A phenylalanine on a loop, next to a proline, marks this binding site. Beside it run strands carrying hydrophobic and charged side chains. The target is an S1 RNA-binding domain-containing protein from Micromonosporaceae, or possibly one domain of it.

Target sequence: MKALQEDPLVRFADRVGEVLSGPVVKVVPFGVFVRVAPGIAGLLHESVLTQEPAMGTMVTVTIAEVDRPRRRVRLEPAPVEEAKC

Starting binder, with 82 residues and three helices: HKSEKELKREFRSEIRKLKRHMKIELREKRAKGESSVSDEELDRKVDEFKESILAGGIPSYSALHFALMEMVEFIEPLMSQQ

A model of the two together, with the target as the first chain:
């Protein structure tokens, strides 16, 4: 048996500002939950969205804040790559 | 920027929306025989937990989002109780 992996949330505090992708796992009136690591979901609130993604969609997000004791993450959309203006 | 009082008001407003949304799902589950929880029982349990979260405080924008996540995690298992 391989050694257990590090708790991914232990490293999430160092990853604020990091861009990653995950599936939408729950839709509620104020936003969507996105799985960002095994056992870890974050909230992408509707106030920061232009278009709400559907359940099951892979979305790209930025880690905005981490609540390590409760294993929760606040998310924002990834920066839009509109370099071409 | 937003005061704790304003954040608590927003939390209450979002929980009202969440309850309305979850009751639609609950009624569908009851029609399928997947839940026996009434609208009134859901309201009572959710309101009780909401007030316990509010008593603990919502001191920041991030705390508001974490509290909303906690509410959803509380409500989800209630939806399928027999």
């Amino acid at each position: 048996m391989k050694a257990l992996q590090e708790d991914p949330l232990v490293r999430f505090a160092d990853r604020v500002g990091e861009v990653l992708s995950g599936p939408v796992v729950k839709v509620v009136p104020f936003g969507v939950f996105v799985r960002v690591a095994p056992g870890i979901a974050g909230l992408l609130h509707e106030s920061v969205l232009t278009q709400e993604p559907a359940m099951g969609t892979m979305v790209t997000v930025t880690i905005a804040e981490v609540d390590r004791p409760r294993r929760r993450v606040r998310l924002e959309p990834a920066p839009v790559e509109e370099a071409k203006c | 920027h937003k005061s704790e009082k304003e954040l608590k008001r927003e939390f209450r407003s979002e929980i009202r929306k969440l309850k309305r949304h979850m009751k639609i799902e609950l009624r569908e589950k009851r029609a399928k025989g997947e839940s026996s929880v009434s609208d009134e029982e859901l309201d009572r349990k959710v309101d009780e937990f909401k007030e316990s979260i509010l008593a603990g405080g919502i001191p920041s924008y991030s705390a508001l989002h974490f509290a909303l996540m906690e509410m959803v995690e509380f409500i989800e298992p209630l939806m399928s109780q027999q």

All structures and binding effects here are computed predictions, not measurements. Each round alters the best design so far, called the parent, and is compared with it.

## Round 1: positions 14 and 66

What do Glu14→Gln and Phe66→Tyr do together? Binder Glu14 rests on target Phe30, near the like-charged target Glu46. Binder Phe66 lies across target Glu65, Val66, Asp67, Arg72, Val73 and Arg74.

Result: Computed binding goes down, so the parent stays. Gln14 still touches Phe30. Tyr66 hydrogen-bonds to target Glu65 but loses Val66, Val73 and Arg74. Its hydroxyl may pull the ring off its seat, though neither change is tested alone.

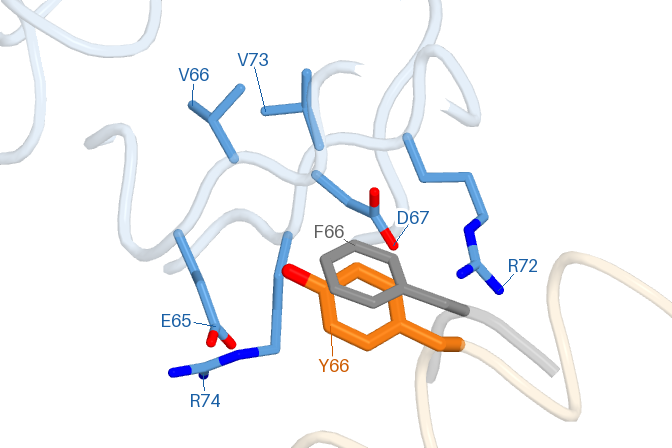
Phe66→Tyr beside target Glu65, Val66, Asp67, Arg72, Val73 and Arg74, with the old side chain gray, the new one orange and the target's residues blue. These views use one predicted model apiece and draw its polar contacts as dashes; the text goes by what most predictions agree on, which may be fewer bonds.

## Round 2: positions 14 and 65

How do Glu14→Tyr and His65→Gln fare? Binder Glu14 sits by target Phe30 and Glu46, while binder His65 touches target Leu43, His45 and Arg74.

Result: The pair outperforms in silico and becomes the parent. Tyr14 packs against target Phe30 and His45 and hydrogen-bonds to His45 and Glu46. Gln65 keeps His45 and Arg74. Trading charge repulsion for a hydrogen-bonding ring plausibly helps, but the credit belongs to the pair.

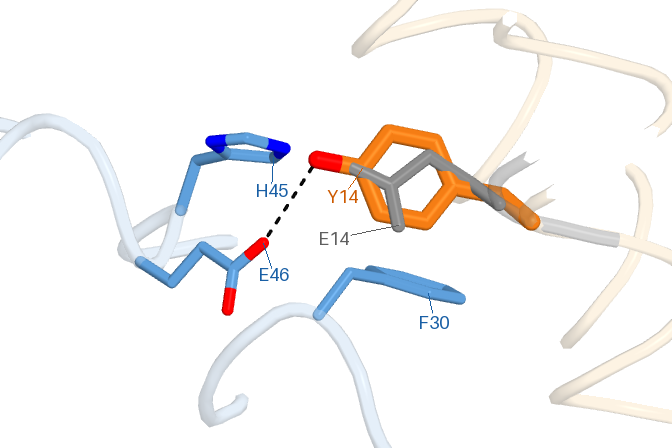
Glu14→Tyr with target Phe30, His45 and Glu46.

## Round 3: position 39

Does Asp39→Glu matter? Binder Asp39, in the second helix, has no lasting contact with the target.

Result: Predicted binding is essentially unchanged, and the parent stays. Glu39 carries the same charge on a longer side chain and finds no partner either.

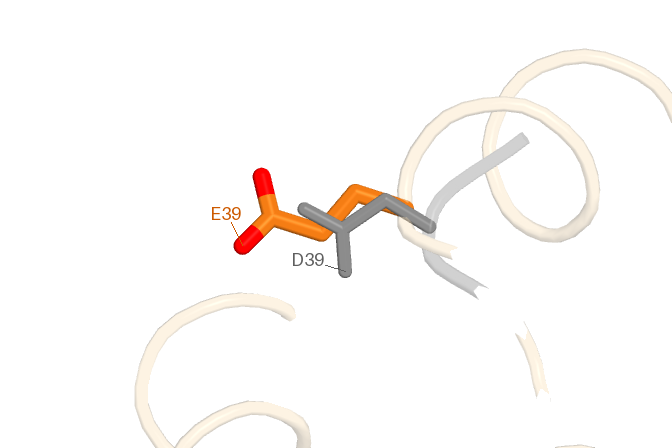
Asp39→Glu, with no target residue close enough to draw.

## Round 4: positions 25 and 66

What follows from Glu25→Asn with Phe66→Tyr? Binder Glu25 forms a salt bridge with target Lys26, and Phe66 covers target Glu65, Asp67, Arg72, Val73 and Arg74.

Result: Predicted binding is reduced, and both changes are dropped. Asn25 loses the bridge. Tyr66 again bonds to target Glu65 while leaving Val73 and Arg74. The repetition casts suspicion on tyrosine, although the lost bridge may also count.

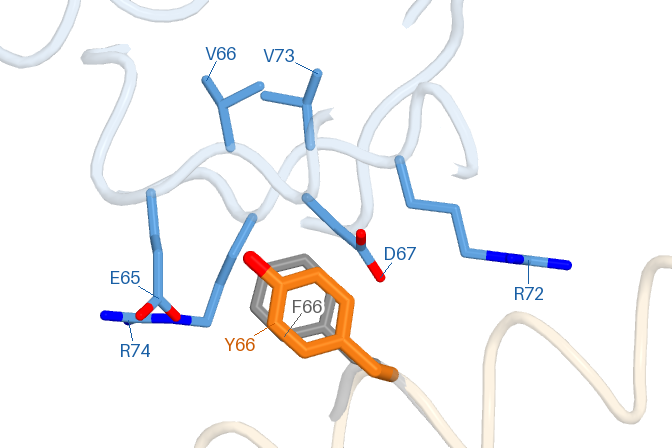
Phe66→Tyr among target Glu65, Val66, Asp67, Arg72, Val73 and Arg74.

## Round 5: position 77

What is the effect of Pro77→Glu? Binder Pro77, late in the third helix, makes no steady target contact.

Result: Computed binding holds level, so the parent stands. Glutamate usually suits a helix better than proline, but Glu77 gains no partner on the target.

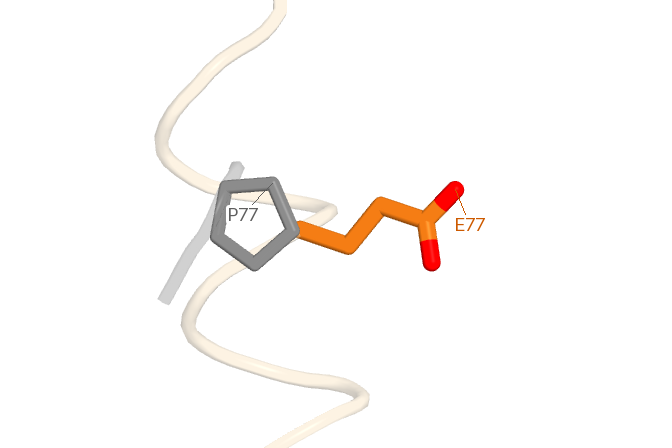
Pro77→Glu, with no target residue within drawing range.

## Round 6: position 42

How does Leu42→Tyr perform? Binder Leu42 sits in the second helix, off the interface.

Result: It performs like the parent in silico and is not kept. Tyr42 does not engage the target, and binder Val72 loses contact with target Phe30 at no evident cost.

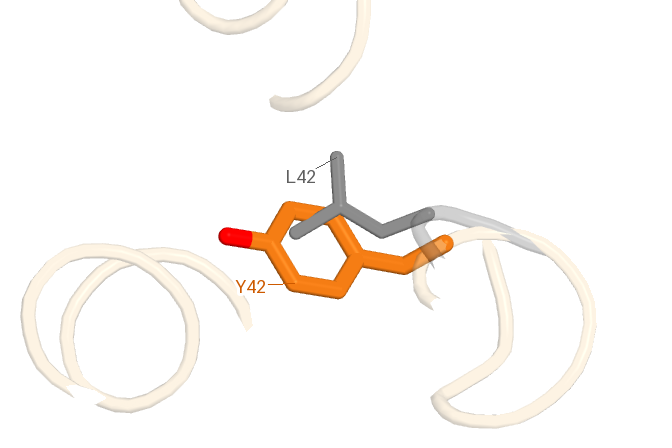
Leu42→Tyr, with no target residue near enough to show.

## Round 7: position 49

What about Phe49→Leu? Binder Phe49, also in the second helix, has no regular target partner.

Result: Predicted binding stays about the same, and the parent is retained. Leu49 also makes no contact, and probably preserves enough hydrophobic bulk for the helix's packing.

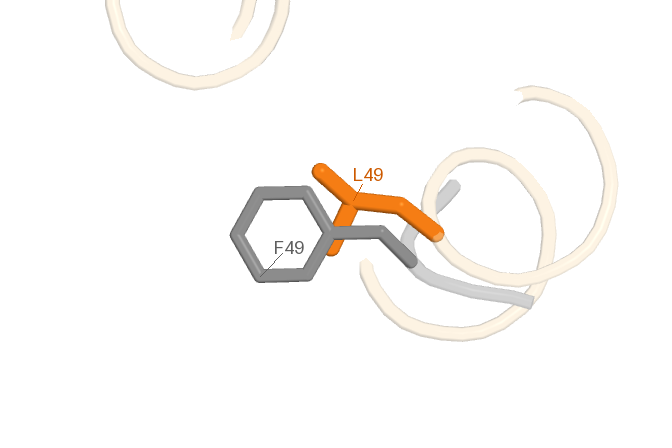
Phe49→Leu, with no target residue close enough to appear.

## Round 8: positions 17 and 42

What happens when Lys17→Asp accompanies Leu42→Tyr? Binder Lys17, in the first helix, leans on target Pro29, while Leu42 is off the interface.

Result: Computed binding hardly moves, and neither change is kept. Asp17 still touches Pro29, and Tyr42 remains unengaged. Proline is uncharged, which may be why the charge reversal is tolerated.

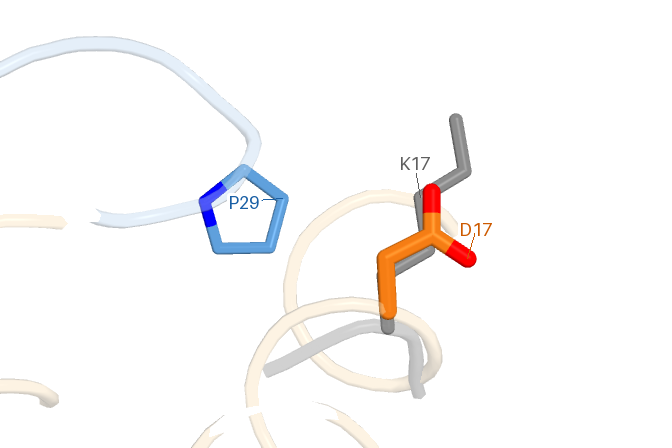
Lys17→Asp beside target Pro29.

## Round 9: position 61

What does Tyr61→Glu do? Binder Tyr61, in the third helix, packs against target His45 in the parent.

Result: Predicted binding is improved, and this design becomes the parent. Glu61 makes no steady target contact, so the contacts do not explain the gain. Removing the ring might ease crowding near His45, or the acid might suit the binder's own helix.

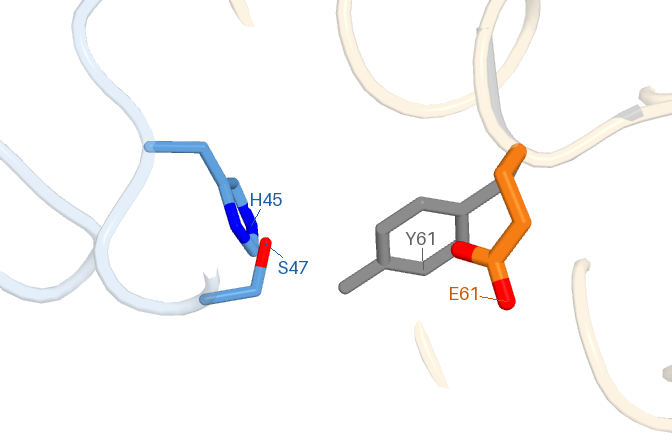
Tyr61→Glu near target His45 and Ser47.

## Round 10: positions 39 and 56

Do Asp39→Glu and Gly56→Lys make a difference? Both binder positions lie in the second helix, without steady target contacts.

Result: The pair roughly matches the parent in silico and is set aside. Neither new side chain engages the target, which probably explains the lack of effect.

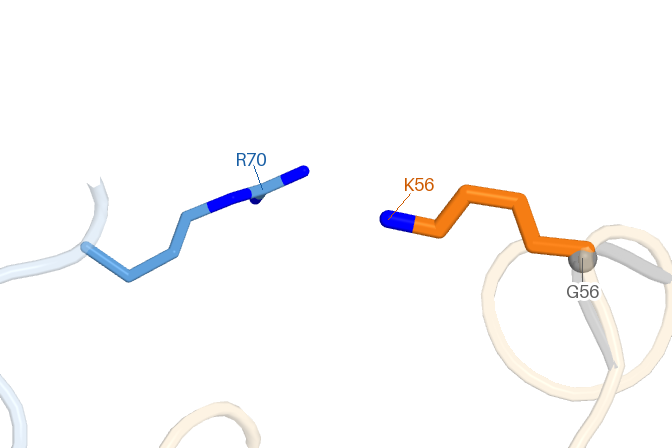
Gly56→Lys with target Arg70.

## Round 11: positions 13 and 17

How do Ser13→Asn and Lys17→Asp combine? Binder Ser13, in the first helix, has no target partner, and Lys17 touches target Pro29.

Result: Predicted binding is much the same, so the parent continues. Asn13 gains no contact and Asp17 keeps Pro29, again suggesting that charge matters little here.

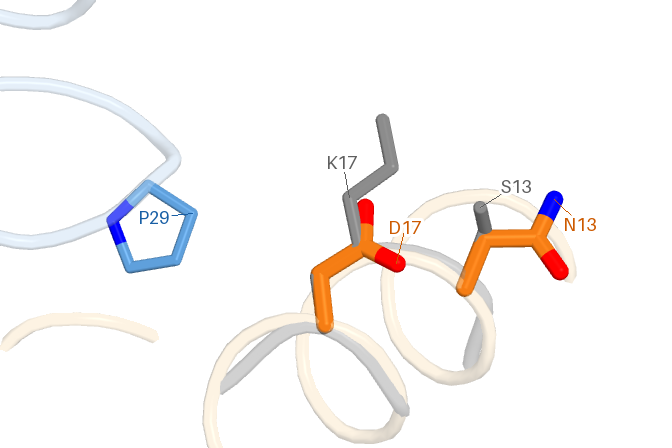
Lys17→Asp and Ser13→Asn, with target Pro29.

## Round 12: positions 13 and 64

What comes of Ser13→Asn with Leu64→Thr? Neither binder residue steadily touches the target, though Leu64 neighbors the third helix's interface residues.

Result: Computed binding goes down sharply, and the pair is discarded. Neither replacement makes contact, but the interface shifts: binder Leu18 leaves target Val28, and binder His21 loses its hydrogen bond to the backbone of target Val27. Asn13 was tolerated in round 11, so Thr64 is the likelier cause. Small and β-branched, threonine may weaken the helix or its packing within the binder.

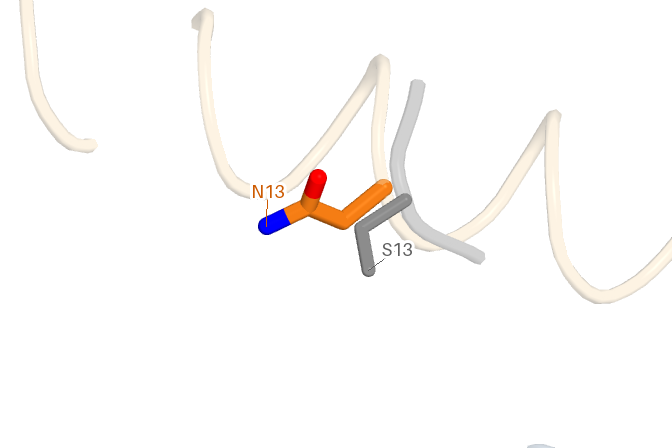
Ser13→Asn, with no target residue close enough to draw.

## Round 13: positions 56 and 76

What do Gly56→Lys and Glu76→Asp bring? Binder Gly56 has no target partner. Binder Glu76, in the third helix, packs against target Lys26 and forms a salt bridge with it.

Result: Computed binding is about level, leaving the parent in place. Lys56 stays unengaged. Asp76 gives up the packing but keeps the bridge, so charge may matter more than length.

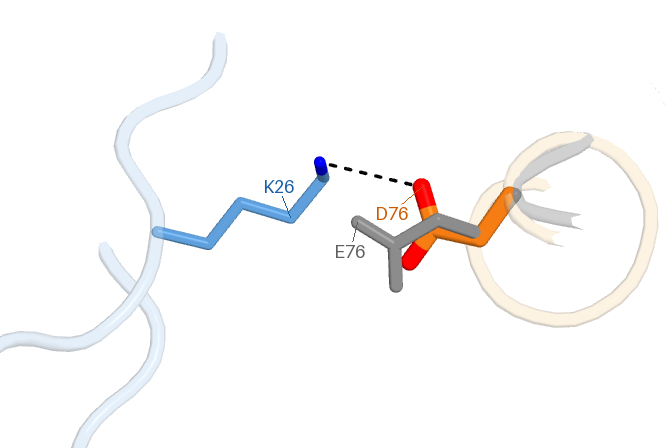
Glu76→Asp beside target Lys26.

## Round 14: positions 66 and 70

How does the binder fare with Phe66→Arg and Glu70→Lys? Its Phe66 covers the strand patch from target Glu65 to Arg74, and its Glu70 rests against target Arg72.

Result: The pair underperforms badly in silico and is dropped. Arg66 forms a salt bridge with target Glu65 but loses Arg72, Val73 and Arg74. Lys70 still touches Arg72 and brings positive charge near target Arg70. Lost ring packing and charge repulsion could both contribute.

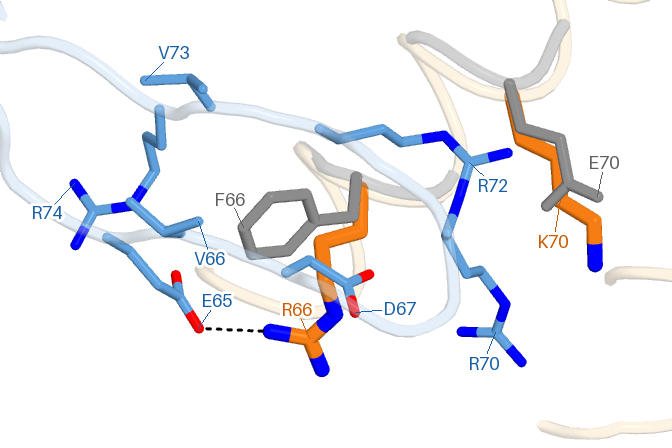
Phe66→Arg and Glu70→Lys with target Glu65, Val66, Asp67, Arg70, Arg72, Val73 and Arg74.

## Round 15: position 65

What does Gln65→Arg do on its own? Binder Gln65 lies against target His45 and Arg74.

Result: Predicted binding is greatly reduced, so glutamine stays. Arg65 keeps both contacts and even adds a hydrogen bond to target Ser47. A long, positive side chain beside target Arg74 probably costs more than that bond returns.

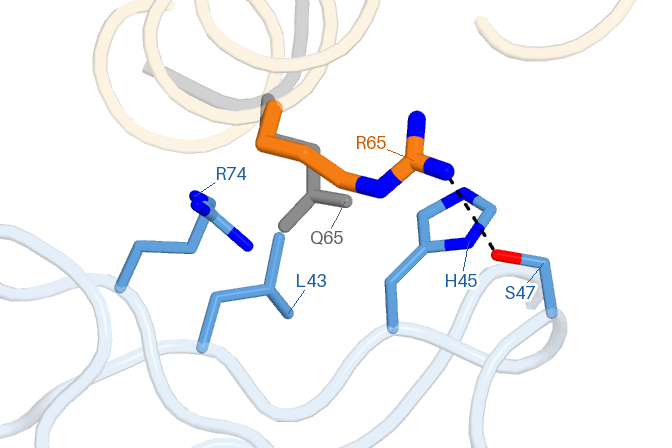
Gln65→Arg among target Leu43, His45, Ser47 and Arg74.

## Round 16: position 17

Does Lys17→Ser alter anything? Binder Lys17 touches only target Pro29.

Result: Predicted binding is practically unchanged, and the parent remains. Ser17 touches Pro29 too, so this contact seems to need neither length nor charge.

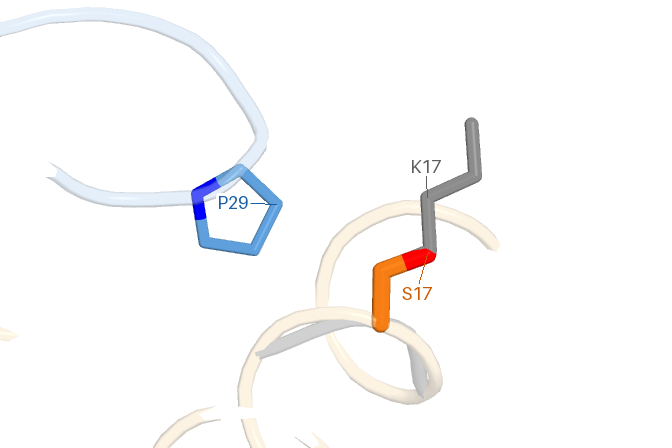
Lys17→Ser next to target Pro29.

## Round 17: positions 65 and 76

What is the outcome of Gln65→Leu with Glu76→Thr? Binder Gln65 meets target His45 and Arg74, and Glu76 pairs with target Lys26.

Result: Computed binding goes down steeply, and neither change survives. Leu65 keeps both neighbors, but Thr76 only grazes Lys26. Binder Tyr14 also loses its packing on target His45 and its hydrogen bond to Glu46. A nonpolar residue in polar surroundings, the missing salt bridge, or both may be responsible.

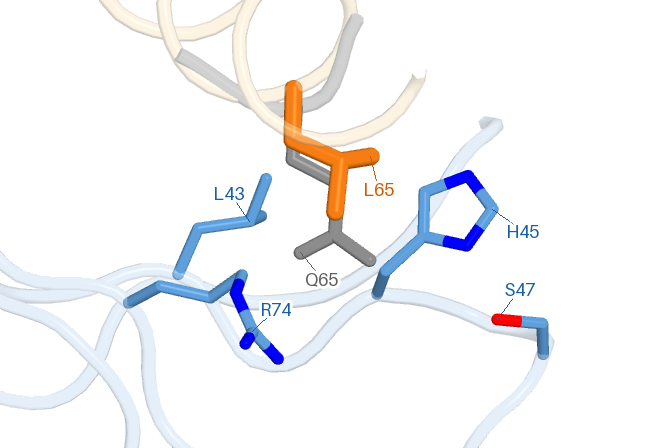
Gln65→Leu with target Leu43, His45, Ser47 and Arg74.

## Round 18: positions 23 and 76

How do Lys23→Ala and Glu76→Asp compare with the parent? Binder Lys23, in the first helix, has no target partner, while Glu76 bridges to target Lys26.

Result: They come out about even in silico and are not adopted. Ala23 makes no contact, and Asp76 again holds the salt bridge, suggesting that either acid serves.

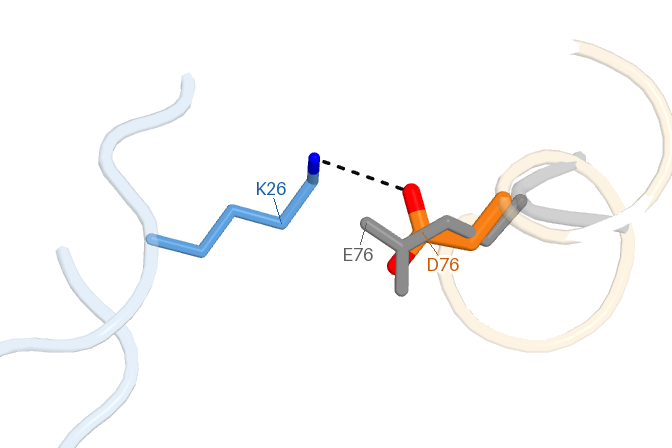
Glu76→Asp with target Lys26.

## Round 19: positions 18 and 73

What do Leu18→Ile and Glu73→Ile do? Binder Leu18 nestles against target Val28 and Phe30, and binder Glu73 forms a salt bridge with target Arg72.

Result: The variant underperforms in silico, so the parent is kept. Ile18 trades Val28 for Pro29, and binder His21 loses its backbone hydrogen bond. Ile73 merely packs against Arg72, although binder Glu70 takes over the bridge. Either the altered shape or the lost charge could be the cause.

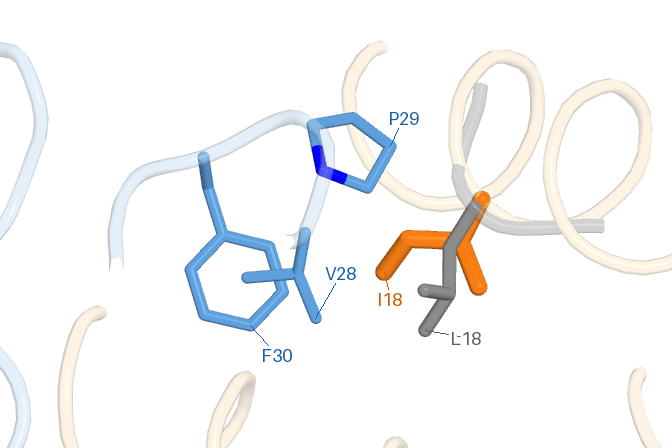
Leu18→Ile beside target Val28, Pro29 and Phe30.

## What the target wants

The best design comes from round 9. It carries Glu14→Tyr, His65→Gln and Tyr61→Glu, outperforms the start in silico, and has a confidently predicted interface.

Final sequence: HKSEKELKREFRSYIRKLKRHMKIELREKRAKGESSVSDEELDRKVDEFKESILAGGIPSESALQFALMEMVEFIEPLMSQQ

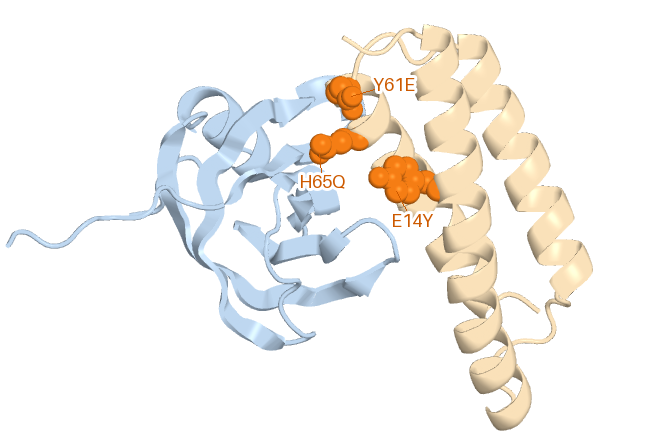
The whole final complex, with the target pale blue, the binder pale orange and the side chains that differ from the start as orange spheres.

The predictions favor hydrophobic cover for target Phe30 and its neighbors, supplied by binder Leu18, Leu68, Met69 and Val72, though the last three were never varied. Binder Tyr14 adds a ring with hydrogen bonds to target His45 and Glu46, and binder His21 bonds to the backbone of target Val27.

On the binder's third helix, they favor phenylalanine at 66, neutral and polar glutamine at 65, and glutamate over tyrosine at 61. Acids at 70 and 73 face target Arg72, and either acid at 76 pairs with target Lys26. Binder position 17 tolerates varied side chains, as do most tested positions off the interface.

The predictions discourage arginine at binder position 65. On evidence from paired changes only, they also discourage tyrosine or arginine at 66, leucine at 65, isoleucine at 18, threonine at 64, and removing the acids that face the target's basic residues. An added hydrogen bond or salt bridge does not appear to repay lost packing or an ill-placed charge.